Side-chain requirements of a nanobody interface with bacterial RidA

The site examined on the bacterial enamine deaminase RidA posed a problem of mixed chemistry. Its helices and loops set charged and hydroxyl-bearing side chains beside aromatic and aliphatic ones, so a binder had to cover nonpolar surface without stranding polar groups away from water. All structures and binding effects described here were computed, not measured, and may be mistaken.

Target sequence: MFYKLKSYFFCNLHFFEESDKVKRINLSSEYEKSRSYSSAVVSEGGRTIWLAGHFATEETTGKSLIGDFDGQVRSVFHKLSVTLAQVDASLSDIVSMTCFITDVTNNIRFVEIRKEFFQNDKFPASALVTVSALNRPEMLIEIQAVAVSKS

Starting nanobody: EVQLVESGGGLVQPGGSLRLSCAASGFTFRKYAMGWFRQAPGQEREFVAWILAKDDISYYSDSAKGRFTISRDNAKNTVYLQMNSLKPEDTGVYFCAKDDSRGGGGSEYASWGQGTQVTVSS

Predicted starting complex, target first:
């Protein structure tokens, strides 16, 4: 495993220090990839970013997302990306998430939309949980996550 | 101060193509999501596309998906919208947006450009 660092060092030829080495392994089957998650994500090195729950009930224009599950999901990932960017991280740095929805019939739709926000089938560890309500009645989804990024 | 200047609009026949550009200044461009919205006469401004700050992830409205492509050039501080297979219902003023949203909840905000007119007519 470590003797394949040649391609890793090649990707880091621009004078990156040891603190830029974040080792990450996604343990996922083809079935898990088809549902946009990994059984586990192993990470070593870097800094840990603990994200609060994110939700979205309104678009940038002020247009309501009430009743719009797809819109709320996409906006939540958008907001997670904005938060992560403020600390020089991205959605690809997410190692784990807990996803709360209020209607179990949206489970497949959530899984499909999540694929839009992760590249190369590298999905985070995940729990998708249906709850009776979230903090506000118009919330259809909330996501809490953990990311690990370079120092 | 944030400035967004759109260009590339015009008159085009159905089935045609246009490429919109938005030159941005007054902020660290690479750190913000950028988007395109449009407004037809008598209608509310509606979402077309977003491109996120990192990972080159983009997402689209249902009406734009498959026909429009948003992209960015961080070296030029410019965001683009390539519009193909244009239809009369795509007619409207297209606005560049800089995401000003904060936190995991609450209202979303944007800074807007002045807009560029796109007219699709036979």
């Amino acid at each position: 495993m470590f003797y394949k660092l040649k391609s890793y060092f090649f990707c880091n030829l621009h004078f990156f220090e040891e603190s830029d080495k974040v080792k990450r392994i996604n343990l996922s089957s083809e079935y898990e990839k088809s549902r946009s998650y990994s059984s586990a994500v192993v990470s070593e090195g870097g800094r840990t970013i603990w994200l609060a729950g994110h939700f979205a009930t309104e678009e940038t224009t002020g247009k309501s997302l009430i009743g719009d599950f797809d819109g709320q999901v996409r906006s939540v990932f958008h907001k997670l990306s904005v938060t992560l960017a403020q600390v020089d991280a991205s959605l690809s740095d997410i190692v784990s998430m807990t996803c709360f929805i209020t209607d179990v019939t949206n489970n497949i739709r959530f899984v499909e939309i999540r694929k839009e926000f992760f590249q190369n089938d590298k999905f985070p560890a995940s729990a998708l949980v249906t709850v009776s309500a979230l903090n506000r009645p118009e919330m259809l989804i909330e996501i809490q996550a953990v990311a690990v990024s370079k120092s | 101060e944030v400035q967004l200047v759109e260009s590339g609009g015009g008159l085009v026949q159905p089935g045609g193509s246009l490429r919109l550009s938005c030159a941005a200044s007054g902020f660290t461009f690479r750190k913000y999501a950028m988007g395109w919205f449009r407004q037809a006469p008598g209608q509310e401004r509606e979402f077309v596309a977003w491109i996120l700050a990192k990972d080159d992830i983009s997402y689209y409205s249902d009406s734009a998906k498959g026909r429009f492509t948003i992209s960015r050039d961080n070296a030029k501080n410019t965001v683009y919208l390539q519009m193909n297979s244009l239809k009369p219902e795509d007619t409207g003023v297209y606005f560049c947006a800089k995401d000003d949203s904060r936190g995991g909840g609450g209202s979303e905000y944007a800074s807007w450009g002045q807009g560029t007119q796109v007219t699709v007519s036979s």

Residues were numbered sequentially along each chain, without an antibody scheme. In the starting model, the binder's CDR2 loop lay across target His78, Ser81 and Phe117, while CDR3 and nearby framework residues met the target loop around Thr60. Each mutant was made from the current lead and compared with it.

1. Predicted binding worsened with S101I/S107G. Binder Ser101 had only grazed target Val82, whereas isoleucine packed against Val82 and Gln86. Glycine at 107 gave up a marginal contact with target Glu58, and binder Tyr59 stopped packing against target His78. The losses may have outweighed the new packing, but neither mutation could be blamed alone. The starting design remained the lead.

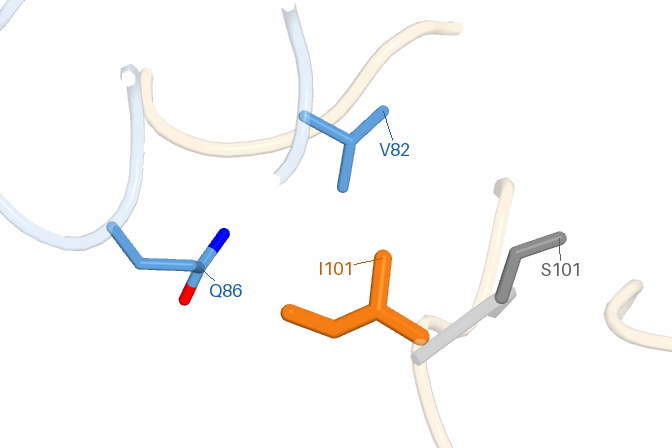
S101I beside target Val82 and Gln86, with the old side chain in gray, the new one in orange and target residues in blue. Here and below, any dashes link polar atoms that lie close in one sampled model; a bond that most other predictions lack is treated as absent in the text.

2. The E108L mutant was assessed next, and its modelled binding was stronger than that of the current lead. Glutamate had hydrogen-bonded to target Thr60 and rested against Glu59, Thr60 and Lys79. Leucine lost those bonds but kept the packing, extended it to Ser75 and His78, and formed a backbone hydrogen bond with Glu58. A nonpolar side chain probably suited this space between loop and helix because it cost less to bury than a carboxylate. E108L was carried forward.

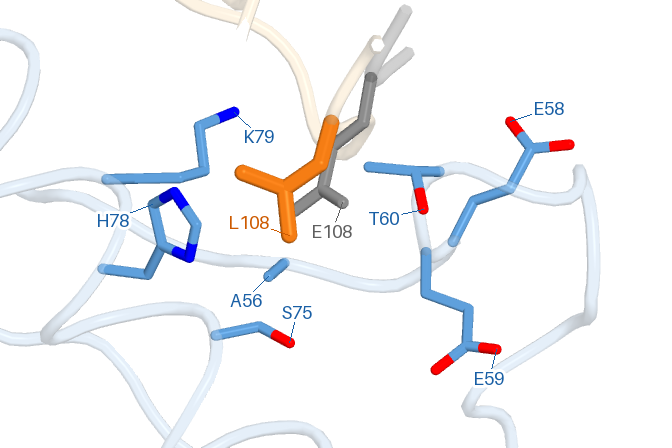
E108L among target Glu58, Glu59, Thr60, Ser75, His78 and Lys79.

3. The L52F/A110V mutant was predicted to bind far less tightly than the current lead. Binder Leu52 had lain against target His78 and Ser81, and binder Ala110 against target Thr60. Both replacements added bulk, so crowding was plausible, but the mutant could not be placed reliably on the target and the cause stayed unresolved.

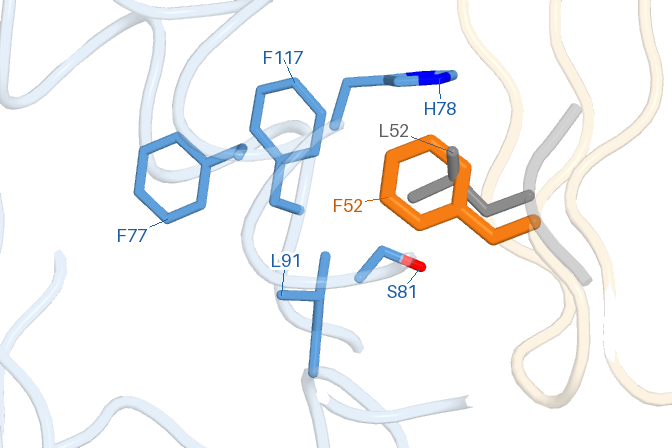
L52F with target Phe77, His78, Ser81, Leu91 and Phe117.

4. Against the target, W50L performed far worse than the current lead in the predictions. Binder Trp50 had touched both target Thr60 and His78, and with leucine no dependable model of the complex emerged. The broad indole ring probably bridged loop and helix in a way that the smaller side chain could not.

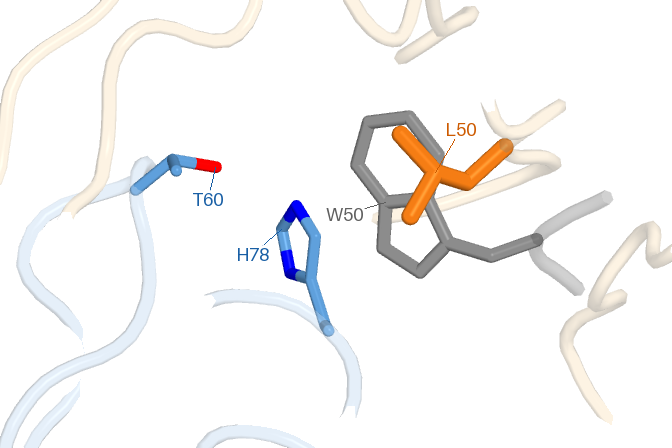
W50L beside target Thr60 and His78.

5. The L108E/Y109E mutant, built from the current lead, was by far the weaker predicted binder. It removed the leucine that reached target Ser75 and His78, along with a tyrosine that only brushed Thr60, and its binding geometry was left uncertain. Glu108 had been compatible with a defined interface in the starting design, so the second carboxylate, near an already acidic target loop, may have added to the penalty.

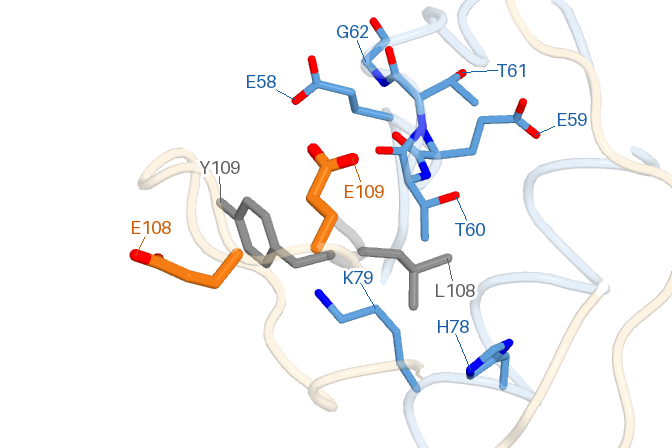
L108E/Y109E laid onto the earlier design's pose, with target Glu58 through Gly62, His78 and Lys79.

6. For K54L/G104A, computed binding was higher. Binder Lys54 had hydrogen-bonded to the backbone of target Asp88 and touched Ser90; leucine instead packed against Ala85 and Asp88. Binder Gly104 had scarcely reached target Lys79, whereas alanine met His54 and made a backbone hydrogen bond with Phe55. Binder Lys31 also gained a salt bridge to target Asp88. Added nonpolar contact at either position could have helped, and both mutations were carried forward.

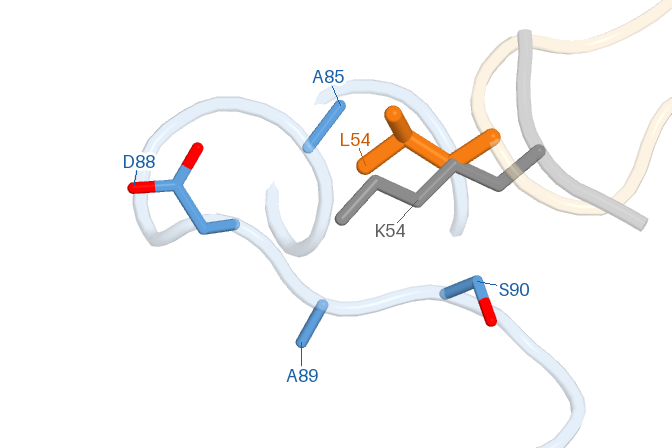
K54L with target Ala85, Asp88, Ala89 and Ser90.

7. Predicted binding worsened sharply with W50L/S58K. Leucine at 50 kept contact with target His78 but no longer reached Thr60. Lysine at 58 found no stable partner, where serine had grazed target Glu116. New hydrogen bonds from CDR1 to target Gln86 did not compensate. Given the earlier result for W50L alone, loss of the tryptophan was the likely main cause.

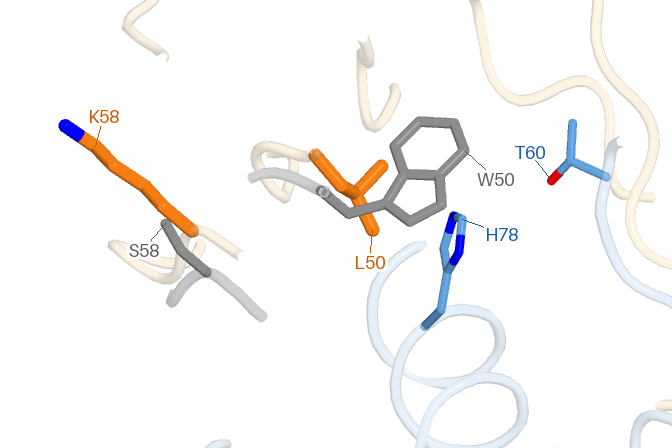
W50L/S58K, shown with target Thr60 and His78.

8. When S101A/G106K was assessed, its modelled binding was weaker than that of the current lead. Position 101 stayed in marginal contact with target Lys79 and Val82. Binder Gly106 had made backbone hydrogen bonds with target Phe55 and Thr57, whereas lysine merely skimmed Phe55, Lys79 and Arg136. The lost bonds and the nearby positive charges pointed to G106K, although it was not tested alone.

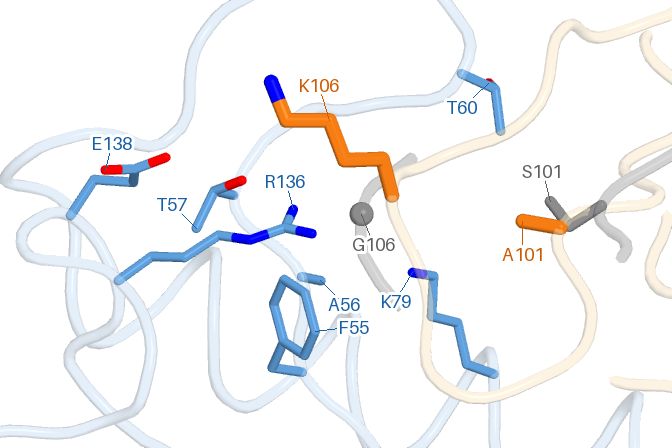
S101A/G106K with target Phe55, Thr57, Lys79 and Arg136.

9. The D56G/G103P mutant was predicted to bind more tightly than the current lead. Position 56 had no lasting target contact before or after. Binder Gly103 had hydrogen-bonded through its backbone to target Lys79; proline instead packed against Thr83 and Gln86, and the backbone of binder Arg102 took up a bond to Lys79. Binder Ala104 lost its contacts with target His54 and Phe55. Proline may have stiffened CDR3 while adding surface, though an indirect effect of D56G could not be excluded. Both were carried forward.

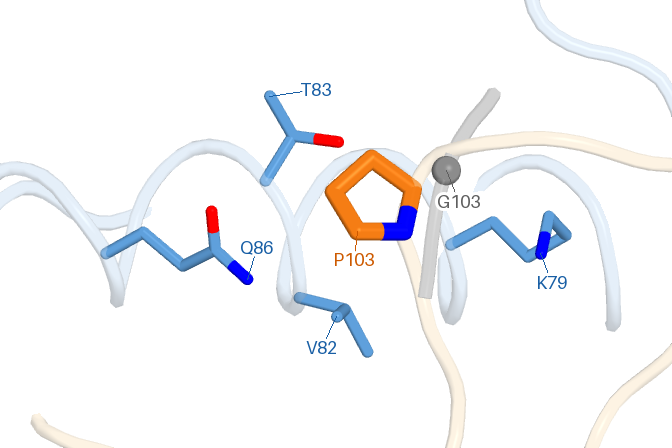
G103P beside target Lys79, Val82, Thr83 and Gln86.

10. In the predictions, D55S/Y59F performed far worse than the current lead. Binder Asp55 had hydrogen-bonded to target Ser90 and Ser92, while binder Tyr59 had packed against target Arg74, His78 and Phe117 and hydrogen-bonded to His78. The mutant gave no trustworthy arrangement to inspect. Removing the carboxylate and the phenolic hydroxyl together presumably weakened one or both polar anchors.

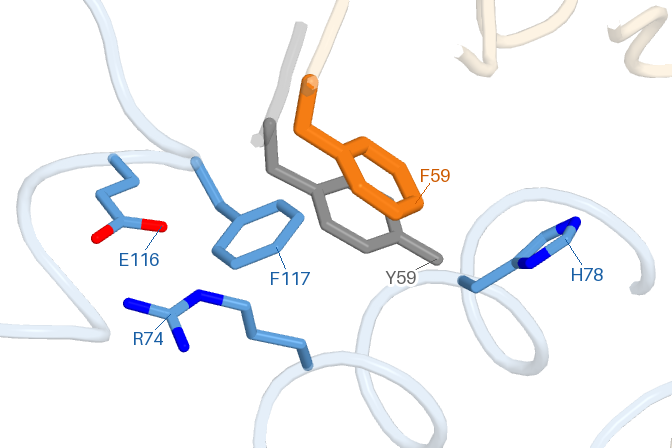
Y59F with target Arg74, His78, Glu116 and Phe117.

11. The G106Q mutant was built from the current lead and was the weaker predicted binder. Glycine had paired with the backbone of target Thr57 and Glu58, whereas glutamine made only a backbone hydrogen bond to Lys79. Binder Arg102 and Ser107 lost their own bonds to that lysine. This single mutation suggested that the close approach of the two backbones depended on glycine's small size or flexibility.

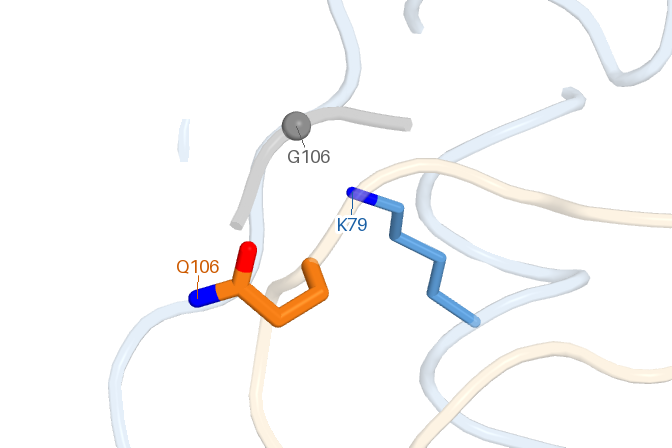
G106Q near target Lys79, with the old binder laid onto the new pose.

12. For G106L/S107I, computed binding was much lower. Leucine at 106 packed against target Phe55 but forfeited the backbone bonds to Thr57 and Glu58. Isoleucine at 107 lost serine's hydrogen bonds to target Glu58 and Lys79, and binder Leu108 lost its bond to Glu58 and its contact with Ser75. Extra hydrophobic surface apparently could not replace this network.

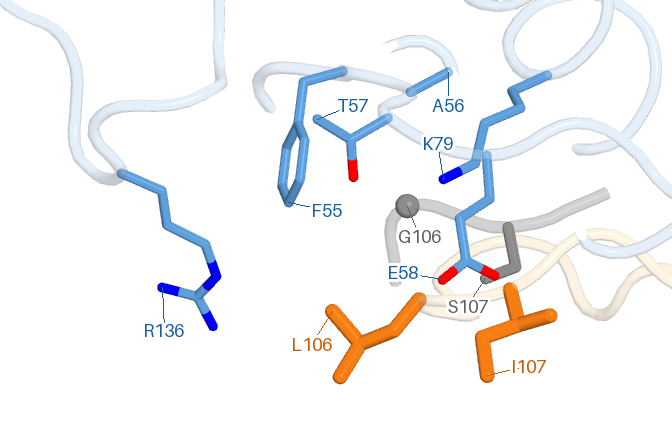
G106L/S107I with target Phe55 through Glu58, Lys79 and Arg136.

13. Predicted binding held about steady with S107R. Arginine gave up serine's hydrogen bonds to target Glu58 and Lys79, but lay along Glu58 and bonded to the backbone of Thr60. The exchange appeared roughly even, and the current lead kept its serine.

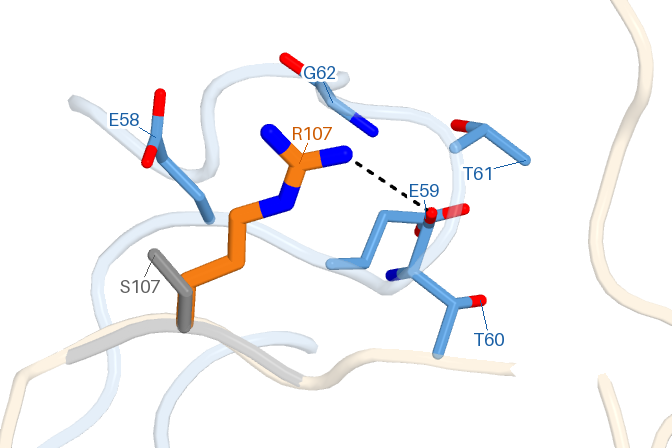
S107R beside target Glu58 through Gly62.

14. On assessment of L52Y, modelled binding was far weaker than that of the current lead. Tyrosine retained leucine's packing against target His78, Ser81 and Phe117 and added a hydrogen bond to His78. However, binder Tyr59 lost its hold on His78 and bonded to target Arg74 instead, and binder Lys65 lost its salt bridge to target Glu116. The larger ring seemed to gain its bond at the expense of neighbouring contacts.

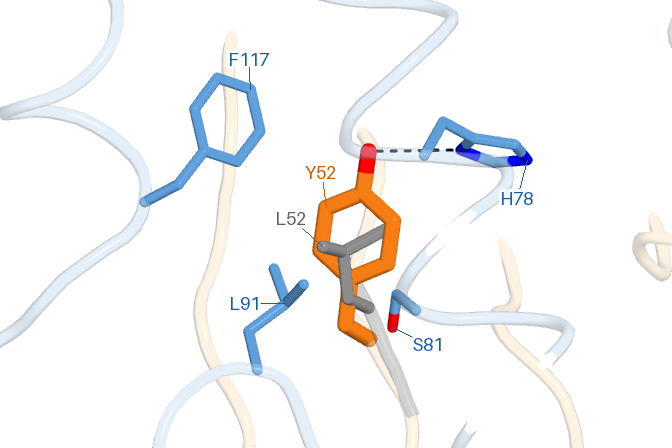
L52Y with target His78, Ser81, Leu91 and Phe117.

15. The A110R mutant was expected to bind far less tightly than the current lead. Alanine had sat against target Thr60, which arginine hardly touched. Binder Trp50 also lost contact with Thr60, and binder Leu108 with target His78. A long, charged side chain probably did not fit here and disturbed the surrounding packing.

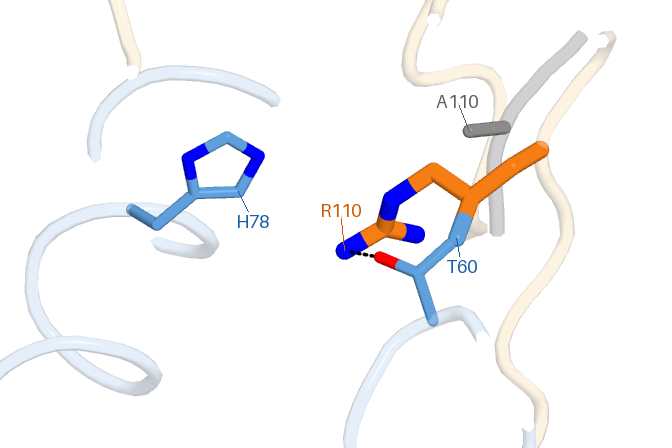
A110R beside target Thr60 and His78.

16. Against the target, S107R/L108E was predicted to perform far worse than the current lead. Glutamate at 108 formed a salt bridge with target Lys79 but lost leucine's packing against Glu59, Ser75 and His78 and its backbone bond with Glu58. Arginine at 107 only grazed Glu58, and several other CDR3 backbone bonds disappeared. Because S107R alone had been about neutral, L108E was the likely cause, despite the new charge pair.

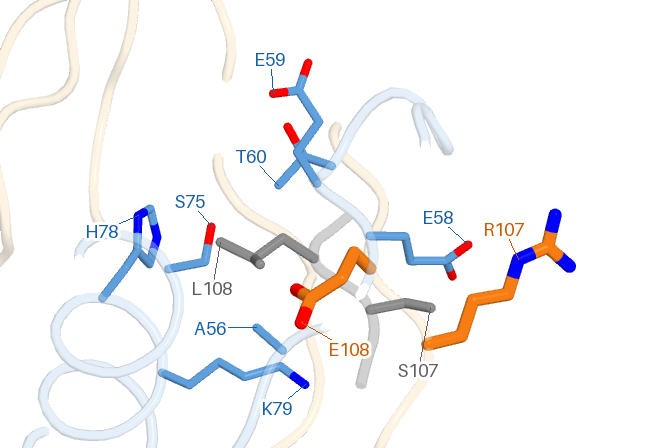
S107R/L108E among target Glu58, Glu59, Thr60, Ser75, His78 and Lys79.

The best design overall was mutant 9, which carried K54L/D56G/G103P/G104A/E108L. Its predicted binding was far better than that of the starting design, and its interface was modelled with confidence.

Final sequence: EVQLVESGGGLVQPGGSLRLSCAASGFTFRKYAMGWFRQAPGQEREFVAWILALDGISYYSDSAKGRFTISRDNAKNTVYLQMNSLKPEDTGVYFCAKDDSRPAGGSLYASWGQGTQVTVSS

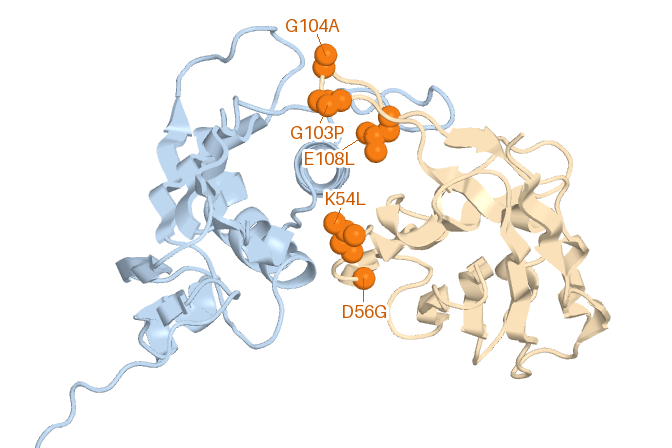
The whole final complex, with the target in pale blue, the binder in pale orange and side chains that differ from the start as orange spheres.

The predictions favored a binder that enclosed target His78 and Thr60 with closely fitting side chains: tryptophan at 50, leucine at 52 and 108, and a small residue such as alanine at 110. Binder Tyr59 and Asp99 hydrogen-bonded to His78, and binder Asp55 to target Ser90 and Ser92, although none of the three was tested singly. Framework Phe37, Arg45 and Trp112, never varied, rested on the target loop at Thr60 and Thr61.

In CDR3, the models preferred glycine at 106 for backbone pairing with the target, while 107 accepted serine or arginine. Leucine at 54 and proline at 103 added packing near target Ala85 and Gln86, though each arrived with a second mutation. The changes to avoid were aromatic rings at 52, a smaller residue at 50, added bulk at 106 or 110, negative charge at 108, and joint loss of the Asp55 carboxylate and Tyr59 hydroxyl. A new hydrogen bond or salt bridge did not improve predicted binding when it came at the cost of packing around target His78.